# Side-chain replacements in a minibinder against a Lutibacter TonB-dependent receptor

The binder covered a surface of short strands and loops, where exposed leucine, isoleucine and phenylalanine side chains lay among polar groups. This surface belongs to a TonB-dependent receptor from Lutibacter sp., and the sequence used may represent a single domain. All structures and binding effects described here were predicted by computation, and none was measured.

Target sequence: MKTFQLALLLFSSTLVHSQSYNIGSLLAGMHKNGEIKGVVFDNETNNQPLLFANVAVKNSSFTTTTNSDGSFLLKIKPGIYTLVFSFIGYKTIEVQNVKVIASETTEHNQTLLALNLESNISSVN

Starting 64-residue minibinder: SREEEKKEFRRRLREALKEGRLPRRIAKILKKLSDEELDEYYDYAFDGNAEAFARRYARRARAA

Co-folded model of the target and the binder:
């Protein structure tokens, strides 16, 4: 009787540990987000911070824009994500394999490269 | 809601333009966009496709 209950507890503990990788990601999603933060820089202006750049999580509705100091913050469930950095007139950059861990902050700074799109637009003043 | 987000995005963007806080090349482009075009840009950027919007806008500007 006690041996069976101990085996069930140990089995449940082992199963929960094995399943806690999967169950833990579900429970962390219900209780604790992680964070991604960083600064977006503008290559064209000698790496000055870039306001209003868009930071999106691919295949999701998570998005934000950079603040006046070029900073961004995403609060999102634990997981592995692809970030998409974009802004009008800049080359879109995808950053794969960004890992988010519950209650931890992942830091990623990104420089965007200006595109040569405005030669005709700028001349139309 | 999505509409409220777009309205706030437009308001904040136009404030930043007035304050001169955006790169001059980009500010020239953004100042020419209507509210409808800014809403379109927001949708493209939300999907990570801001570059596609810029190319489409540049074609329209050349055609005009």

The binder's first helix lay against target Phe52, and the following loop against target Leu50 and Leu51. Its other three helices gathered around target Ile88. Each step was compared with the parent sequence, meaning the best design up to that point.

## Step 1: Ala16Glu

Ala16Glu, in helix 1, left predicted affinity about level and was not kept. Alanine had touched target Phe52, and glutamate reached Leu51 as well. Binder Arg21 and Leu22 also gained packing, but the broader contact brought no clear benefit.

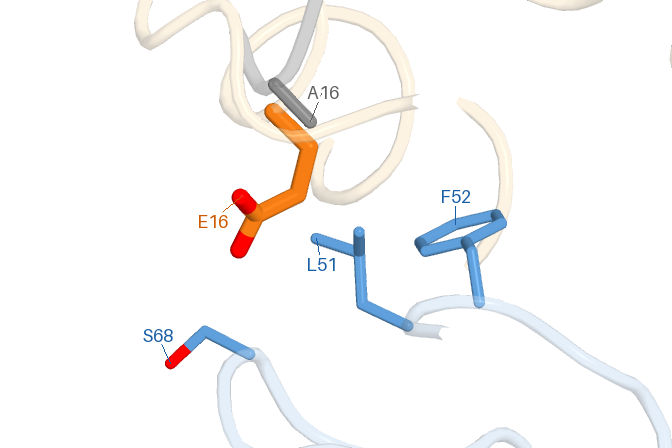
Ala16Glu, with the old side chain in gray, the new one in orange, and target Leu51, Phe52 and Ser68 in blue. Here and below, any dashes link polar atoms that lie close in one sampled model; a bond that most other predictions lack is treated as absent in the text.

## Step 2: Pro23Ile and Glu51Thr

With Pro23Ile and Glu51Thr, predicted affinity fell sharply. In the parent sequence, loop residue Pro23 rested on target Leu50, while Glu51 in helix 4 touched target Leu115 and hydrogen-bonded to the Thr92 backbone. The variant could not be placed reliably. Losing proline's rigidity or glutamate's reach may have been responsible.

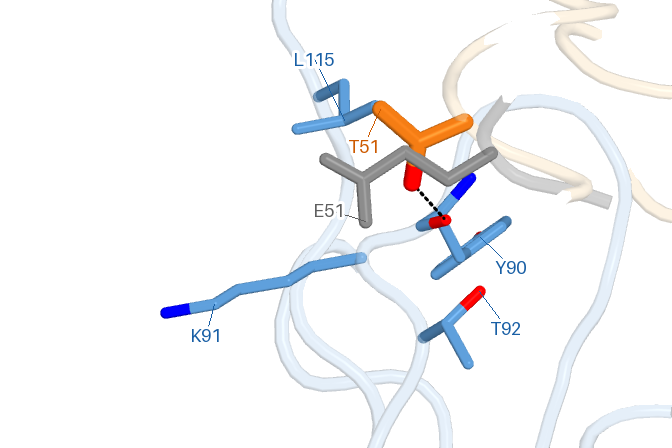
Glu51Thr beside target Tyr90, Lys91, Thr92 and Leu115.

## Step 3: Arg21Val and Tyr41Gln

Arg21Val with Tyr41Gln came out far behind in the prediction. The loop arginine had lain against target Leu51 and hydrogen-bonded to Ser68. The tyrosine, in helix 3, had both packed against target Ile88 and bonded to its backbone. No dependable complex emerged, so it is only an inference that the shorter side chains fell short of these partners.

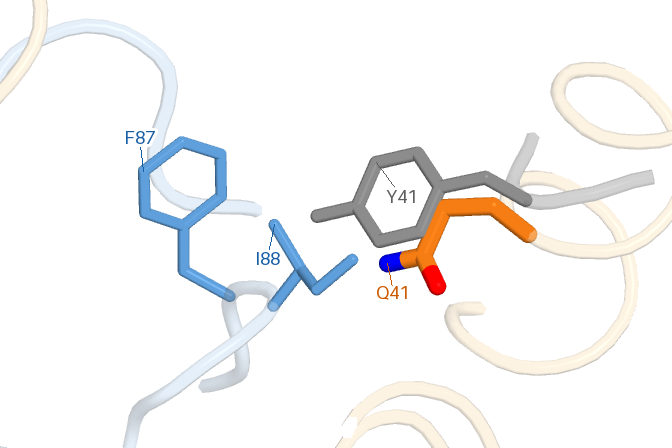
Tyr41Gln with target Phe87 and Ile88.

## Step 4: Ile26His and Ala54Tyr

Together, Ile26His and Ala54Tyr were expected to reduce affinity. Ile26, in helix 2, had nestled along the target loop from Phe87 to Tyr90, which Ala54 in helix 4 only grazed. The new arrangement was uncertain. A polar histidine may have suited this hydrophobic site poorly, or the tyrosine may have crowded it.

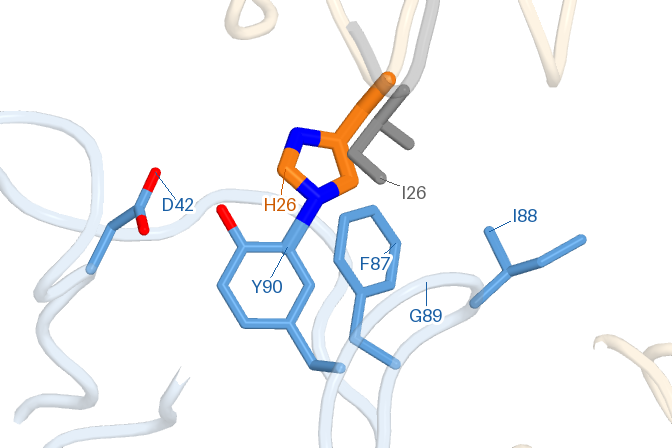
Ile26His near target Asp42 and the stretch from Phe87 to Tyr90.

## Step 5: Arg25Lys

Predicted affinity fell with Arg25Lys, in helix 2. Arginine had packed against target Glu44, formed a salt bridge with it, and hydrogen-bonded to the backbone of target Gly89 and Leu115. Lysine kept only the salt bridge. Charge alone was apparently insufficient, probably because arginine's broad guanidinium group can engage more partners at once.

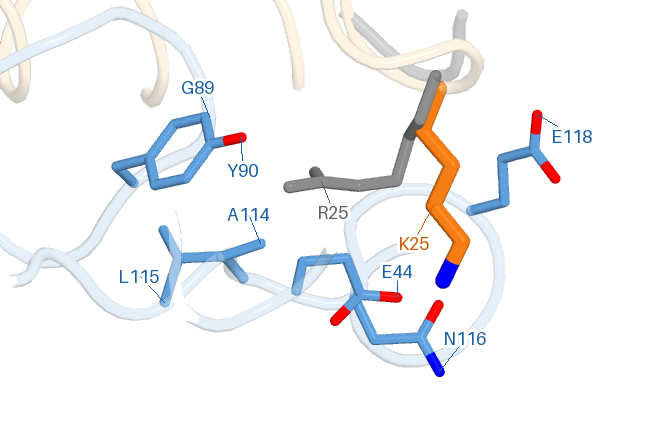
Arg25Lys among target Glu44, Gly89 and Leu115.

## Step 6: Ile26Val and Tyr41Glu

Combining Ile26Val with Tyr41Glu caused a large fall in predicted affinity. Both original side chains had covered target Ile88, and the variant gave no trustworthy binding geometry. Valine offers less hydrophobic surface, while glutamate would bring a charge beside a nonpolar residue. Their separate costs could not be told apart.

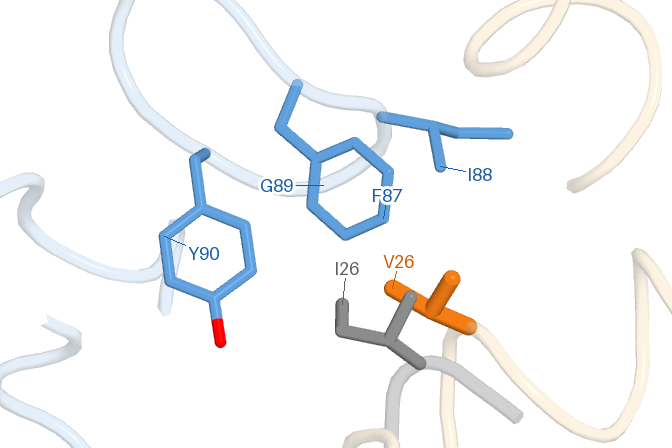
Ile26Val beside target Phe87, Ile88, Gly89 and Tyr90.

## Step 7: Arg12Lys

Arg12Lys, in helix 1, made little difference to predicted affinity, and the parent sequence stayed in place. Both side chains leaned on target Phe52, and binder Leu22 picked up a contact with target Phe87. Because Arg12 contributed packing alone, lysine's hydrocarbon stem could plausibly do the same job.

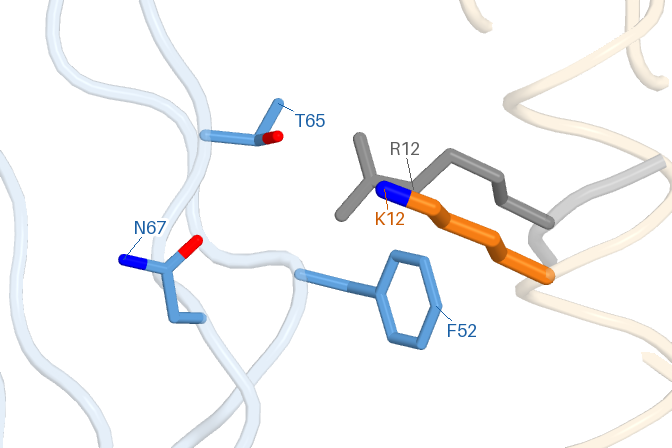
Arg12Lys with target Phe52, Thr65 and Asn67.

## Step 8: Phe53Ile and Arg55Val

The helix 4 replacements Phe53Ile and Arg55Val came out behind in the prediction. Isoleucine lost the phenylalanine's contact with target Ile88. Valine met target Asn120 and Val124, whereas arginine had only brushed Leu115 and Leu117. Binder Ala50 also lost target Ser86 and Phe87, and binder Arg21 lost target Leu51. Contacts at the edge seemingly did not repay losses at the centre.

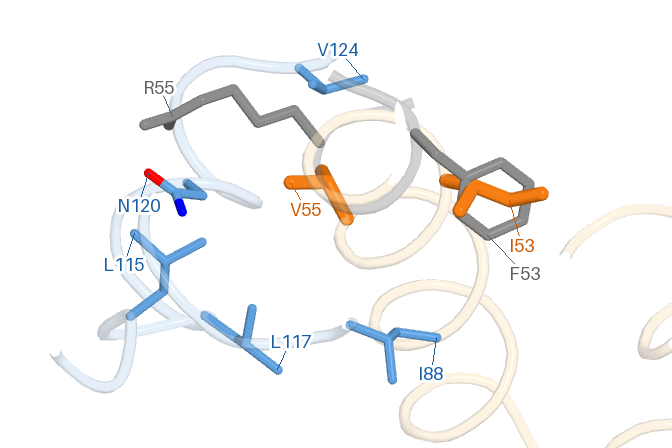
Arg55Val and Phe53Ile with target Ile88, Leu115, Leu117, Asn120 and Val124.

## Step 9: Arg25Tyr and Arg62Ser

Predicted affinity dropped when Arg25Tyr was paired with Arg62Ser. Arg62, in helix 4, had no lasting contact with the target, whereas Arg25 made a salt bridge to target Glu44 that tyrosine cannot form. Position 25 was therefore the likelier cause, although the modelled complex was too uncertain to show this.

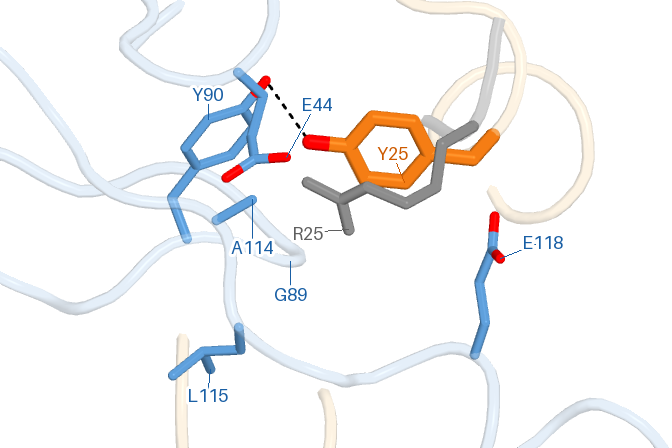
Arg25Tyr near target Glu44, Gly89 and Leu115.

## Step 10: Arg25Asn and Ala45Thr

Arg25Asn and Ala45Thr were jointly expected to reduce affinity greatly. Asparagine is short and neutral, and probably could not replace arginine at target Glu44. Ala45, in helix 3, had touched target Asn54 and bonded to it through its own backbone, an arrangement that branched threonine might disturb. The binder's position was unresolved, leaving both explanations open.

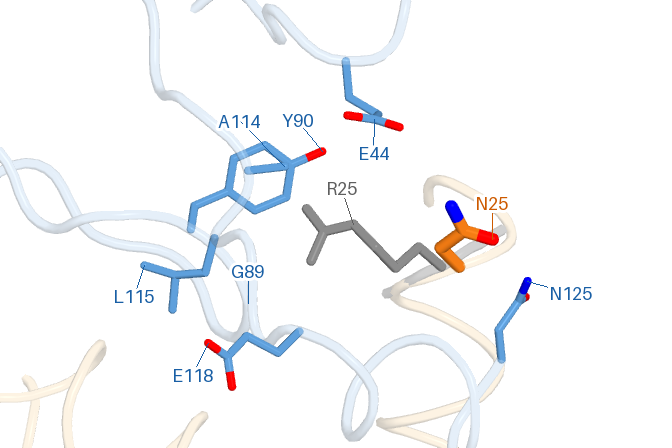
Arg25Asn with target Glu44, Gly89 and Leu115.

## Step 11: Ala45His

Predicted affinity rose sharply with Ala45His, and this variant became the parent sequence. Histidine preserved the packing and backbone hydrogen bond with target Asn54 while extending to Phe52 and Phe87. Binder Leu22 also gained target Phe87, although Ala16 parted from target Phe52 and Ala50 from target Ser86. The imidazole ring probably filled space beside the aromatic side chains that alanine had left empty.

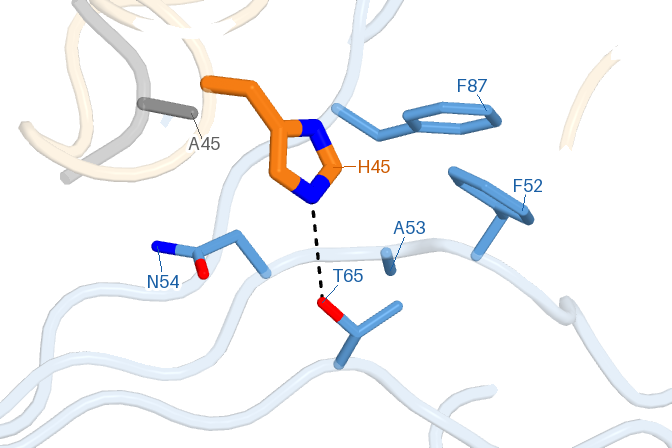
Ala45His among target Phe52, Asn54 and Phe87.

## Step 12: Ile26Val and Ala50Asn

Against the new parent sequence, Ile26Val with Ala50Asn came out far behind in the prediction. Valine no longer reached target Gly89. Asparagine, in helix 4, kept alanine's contact with target Phe87 and added packing and a hydrogen bond to Ser86. However, binder Tyr41 lost its bond to the target Ile88 backbone, and Leu22 lost target Phe87, suggesting a poorer fit around that loop.

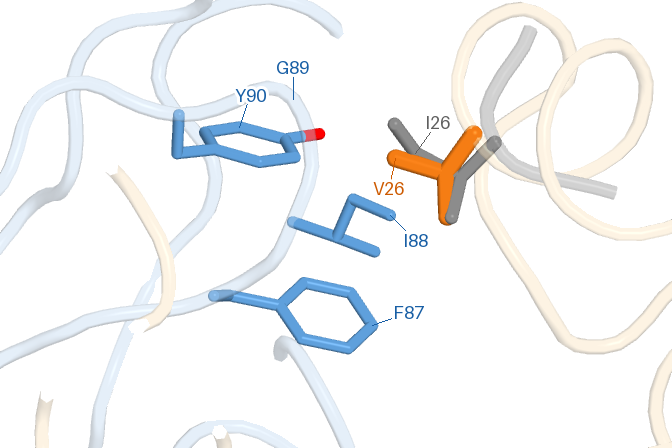
Ile26Val alongside the target loop from Phe87 to Tyr90.

## Step 13: Leu22Phe

The single loop replacement Leu22Phe lowered predicted affinity steeply. Leucine had touched target Leu51 and Phe87, and phenylalanine added Phe52, but the binder shifted. Although new contacts formed elsewhere, binder Ile26 came off target Ile88 and Glu51 came off target Leu115. The larger ring may have pushed the binder out of its preferred seat.

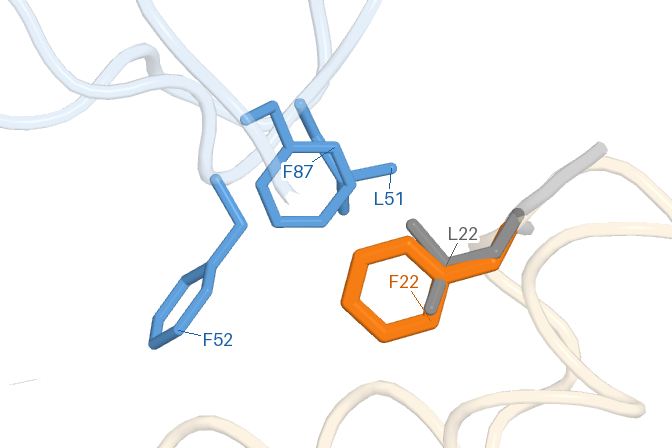
Leu22Phe with target Leu51, Phe52 and Phe87.

## Step 14: Arg12Ile and Leu22Arg

A large loss of affinity was predicted for Arg12Ile with Leu22Arg. The original residues had together covered target Leu51, Phe52 and Phe87, and no reliable placement was found without them. Burying a charge at position 22 was a plausible cause, though the shorter isoleucine at position 12 may have contributed.

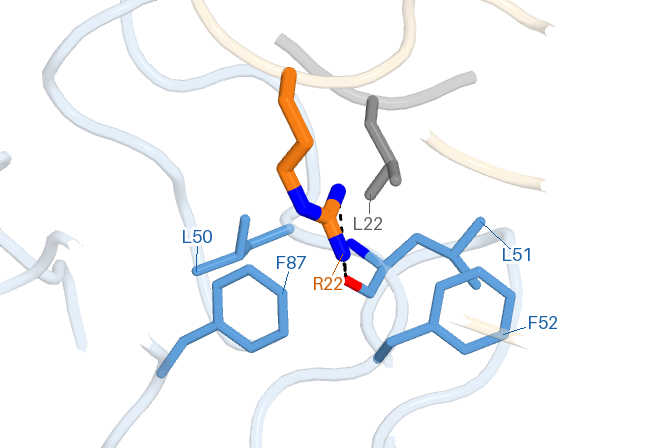
Leu22Arg beside target Leu50, Leu51, Phe52 and Phe87.

## Step 15: Leu13Thr

Leu13Thr, in helix 1, was expected to reduce affinity severely. Leucine had pressed against target Phe52, and the variant's contacts could not be established. Threonine is smaller, more polar and less favorable in a helix, so it may have weakened either that packing or the helix supporting it.

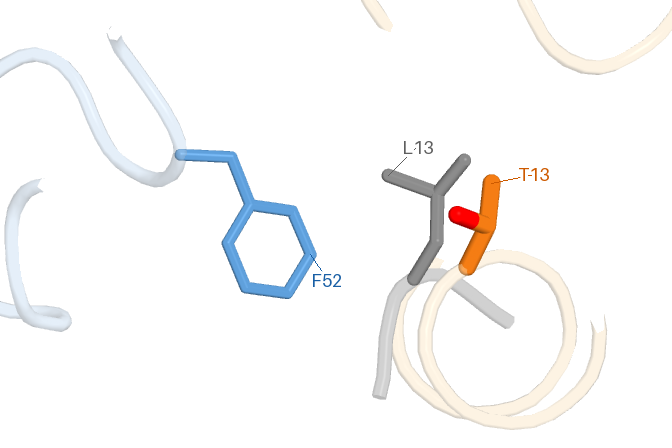
Leu13Thr next to target Phe52.

## Step 16: Arg12Lys and Ala52Glu

Arg12Lys with Ala52Glu came out ahead in the prediction, and both joined His45 in the parent sequence. Lysine rested on target Phe52 as arginine had, and binder position 52, in helix 4, made no persistent target contact before or after. The contacts did not explain the gain. Arg12Lys alone had been neutral, which hinted at a role for the glutamate, but that comparison predated His45.

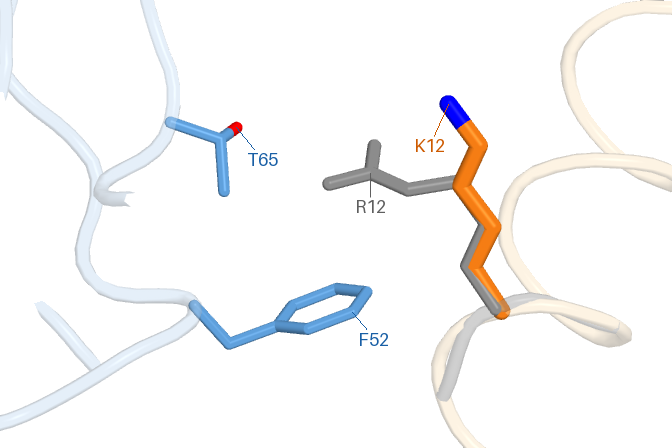
Arg12Lys beside target Phe52 and Thr65.

## Step 17: Leu22Phe and Arg55Tyr

With Leu22Phe and Arg55Tyr, predicted affinity fell far below that of the updated parent sequence. Where arginine had skimmed target Leu117, tyrosine packed against Leu115, Leu117 and Asn120 and hydrogen-bonded to Asn120. Binder Phe22 again added target Phe52, but His45 lost both target Phe52 and Phe87. As in step 13, extra bulk at position 22 appeared to displace other contacts.

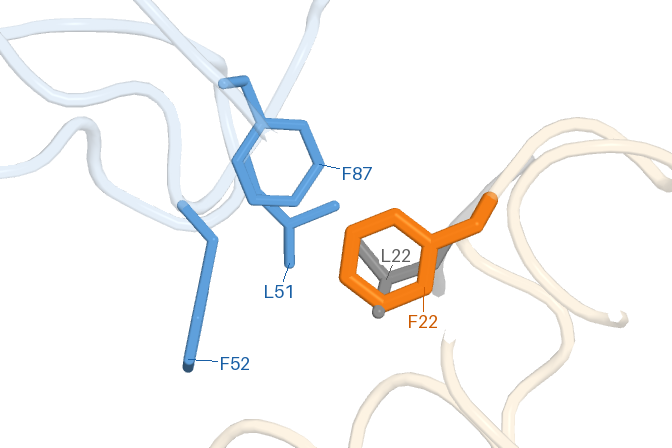
Leu22Phe among target Leu51, Phe52 and Phe87.

## Step 18: Ile26Val and Ala50Asn

Applied to this parent sequence, Ile26Val and Ala50Asn again came out far behind in the prediction. Valine lost target Gly89 and Tyr90, while asparagine hydrogen-bonded to target Ser86 and the Ile88 backbone. Despite some gains elsewhere, binder Tyr41 lost its own bond to that backbone, Leu22 lost target Phe87, and Ile29 lost target Ile121. The new polar contacts apparently could not compensate.

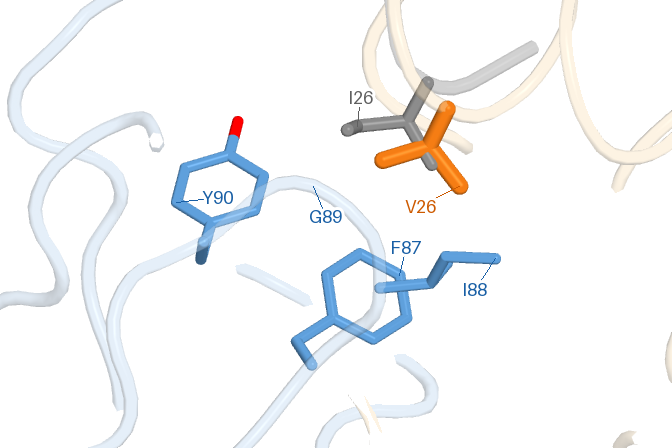
Ile26Val with target Phe87, Ile88, Gly89 and Tyr90.

## Step 19: Ala50Asn and Arg55Tyr

Pairing Ala50Asn with Arg55Tyr was expected to reduce affinity greatly. Asparagine traded alanine's packing against target Phe87 for hydrogen bonds to Ser86 and Thr92, and tyrosine settled on target Leu117. Other contacts appeared, but binder Arg21 lost its bond to target Ser68, Leu22 lost target Phe87, and Ile29 lost target Ile121. Every Asn50 variant separated Leu22 from Phe87, suggesting limited room at position 50, although this replacement was never tested alone.

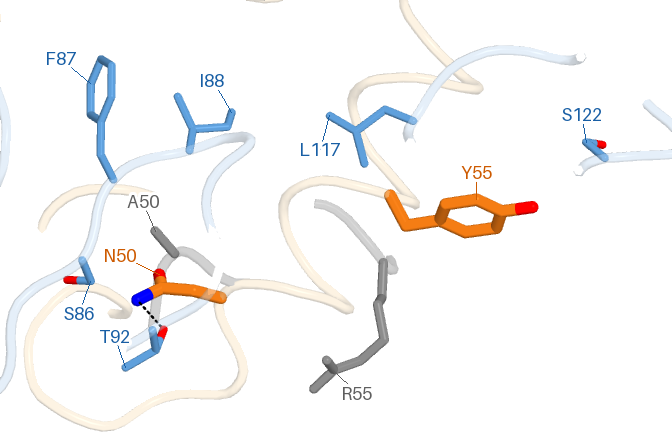
Ala50Asn and Arg55Tyr with target Ser86, Phe87, Thr92 and Leu117.

## The resulting design

The best design came from step 16 and carried Arg12Lys, Ala45His and Ala52Glu. It came out far ahead of the starting sequence in the prediction, with a confidently modelled interface.

Final sequence: SREEEKKEFRRKLREALKEGRLPRRIAKILKKLSDEELDEYYDYHFDGNAEEFARRYARRARAA

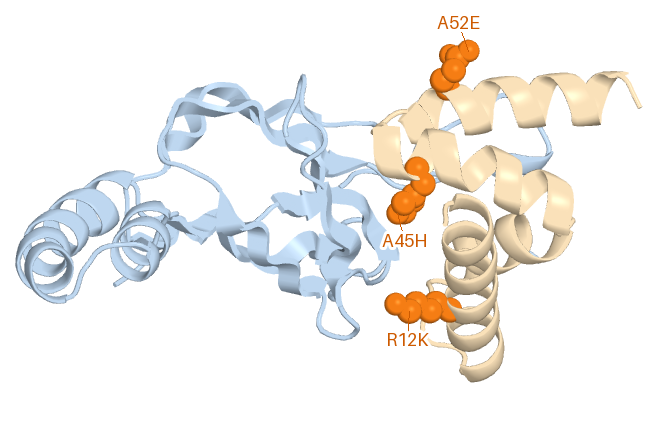
The whole complex, with the target in pale blue, the binder in pale orange, and the Arg12Lys, Ala45His and Ala52Glu side chains as orange spheres.

## What this target wants from a binder

The predictions favored close coverage of two neighboring hydrophobic areas. Target Leu51 and Phe52 were covered by binder Phe9, Lys12, Leu13, Arg21 and Leu22, and the target loop around Ile88 by Ile26, Ile29, Leu30, Tyr41, Ala50 and Phe53. Histidine at binder position 45 linked these areas while keeping the backbone bond to target Asn54, and it gave the clearest gain.

Single replacements in the binder favored leucine over threonine at 13, leucine over phenylalanine at 22, and arginine over lysine at 25, where the side chain engaged both target Glu44 and nearby backbone. Position 12 accepted arginine or lysine. Paired replacements gave less direct support for Arg21, Pro23, Ile26, Tyr41, Ala50, Glu51, Glu52 and Phe53.

The predictions disfavored designs that trimmed the central hydrophobic side chains, made them polar, or added bulk at positions 22 or 50. Extra hydrogen bonds and edge contacts did not raise predicted affinity when the central packing was disturbed.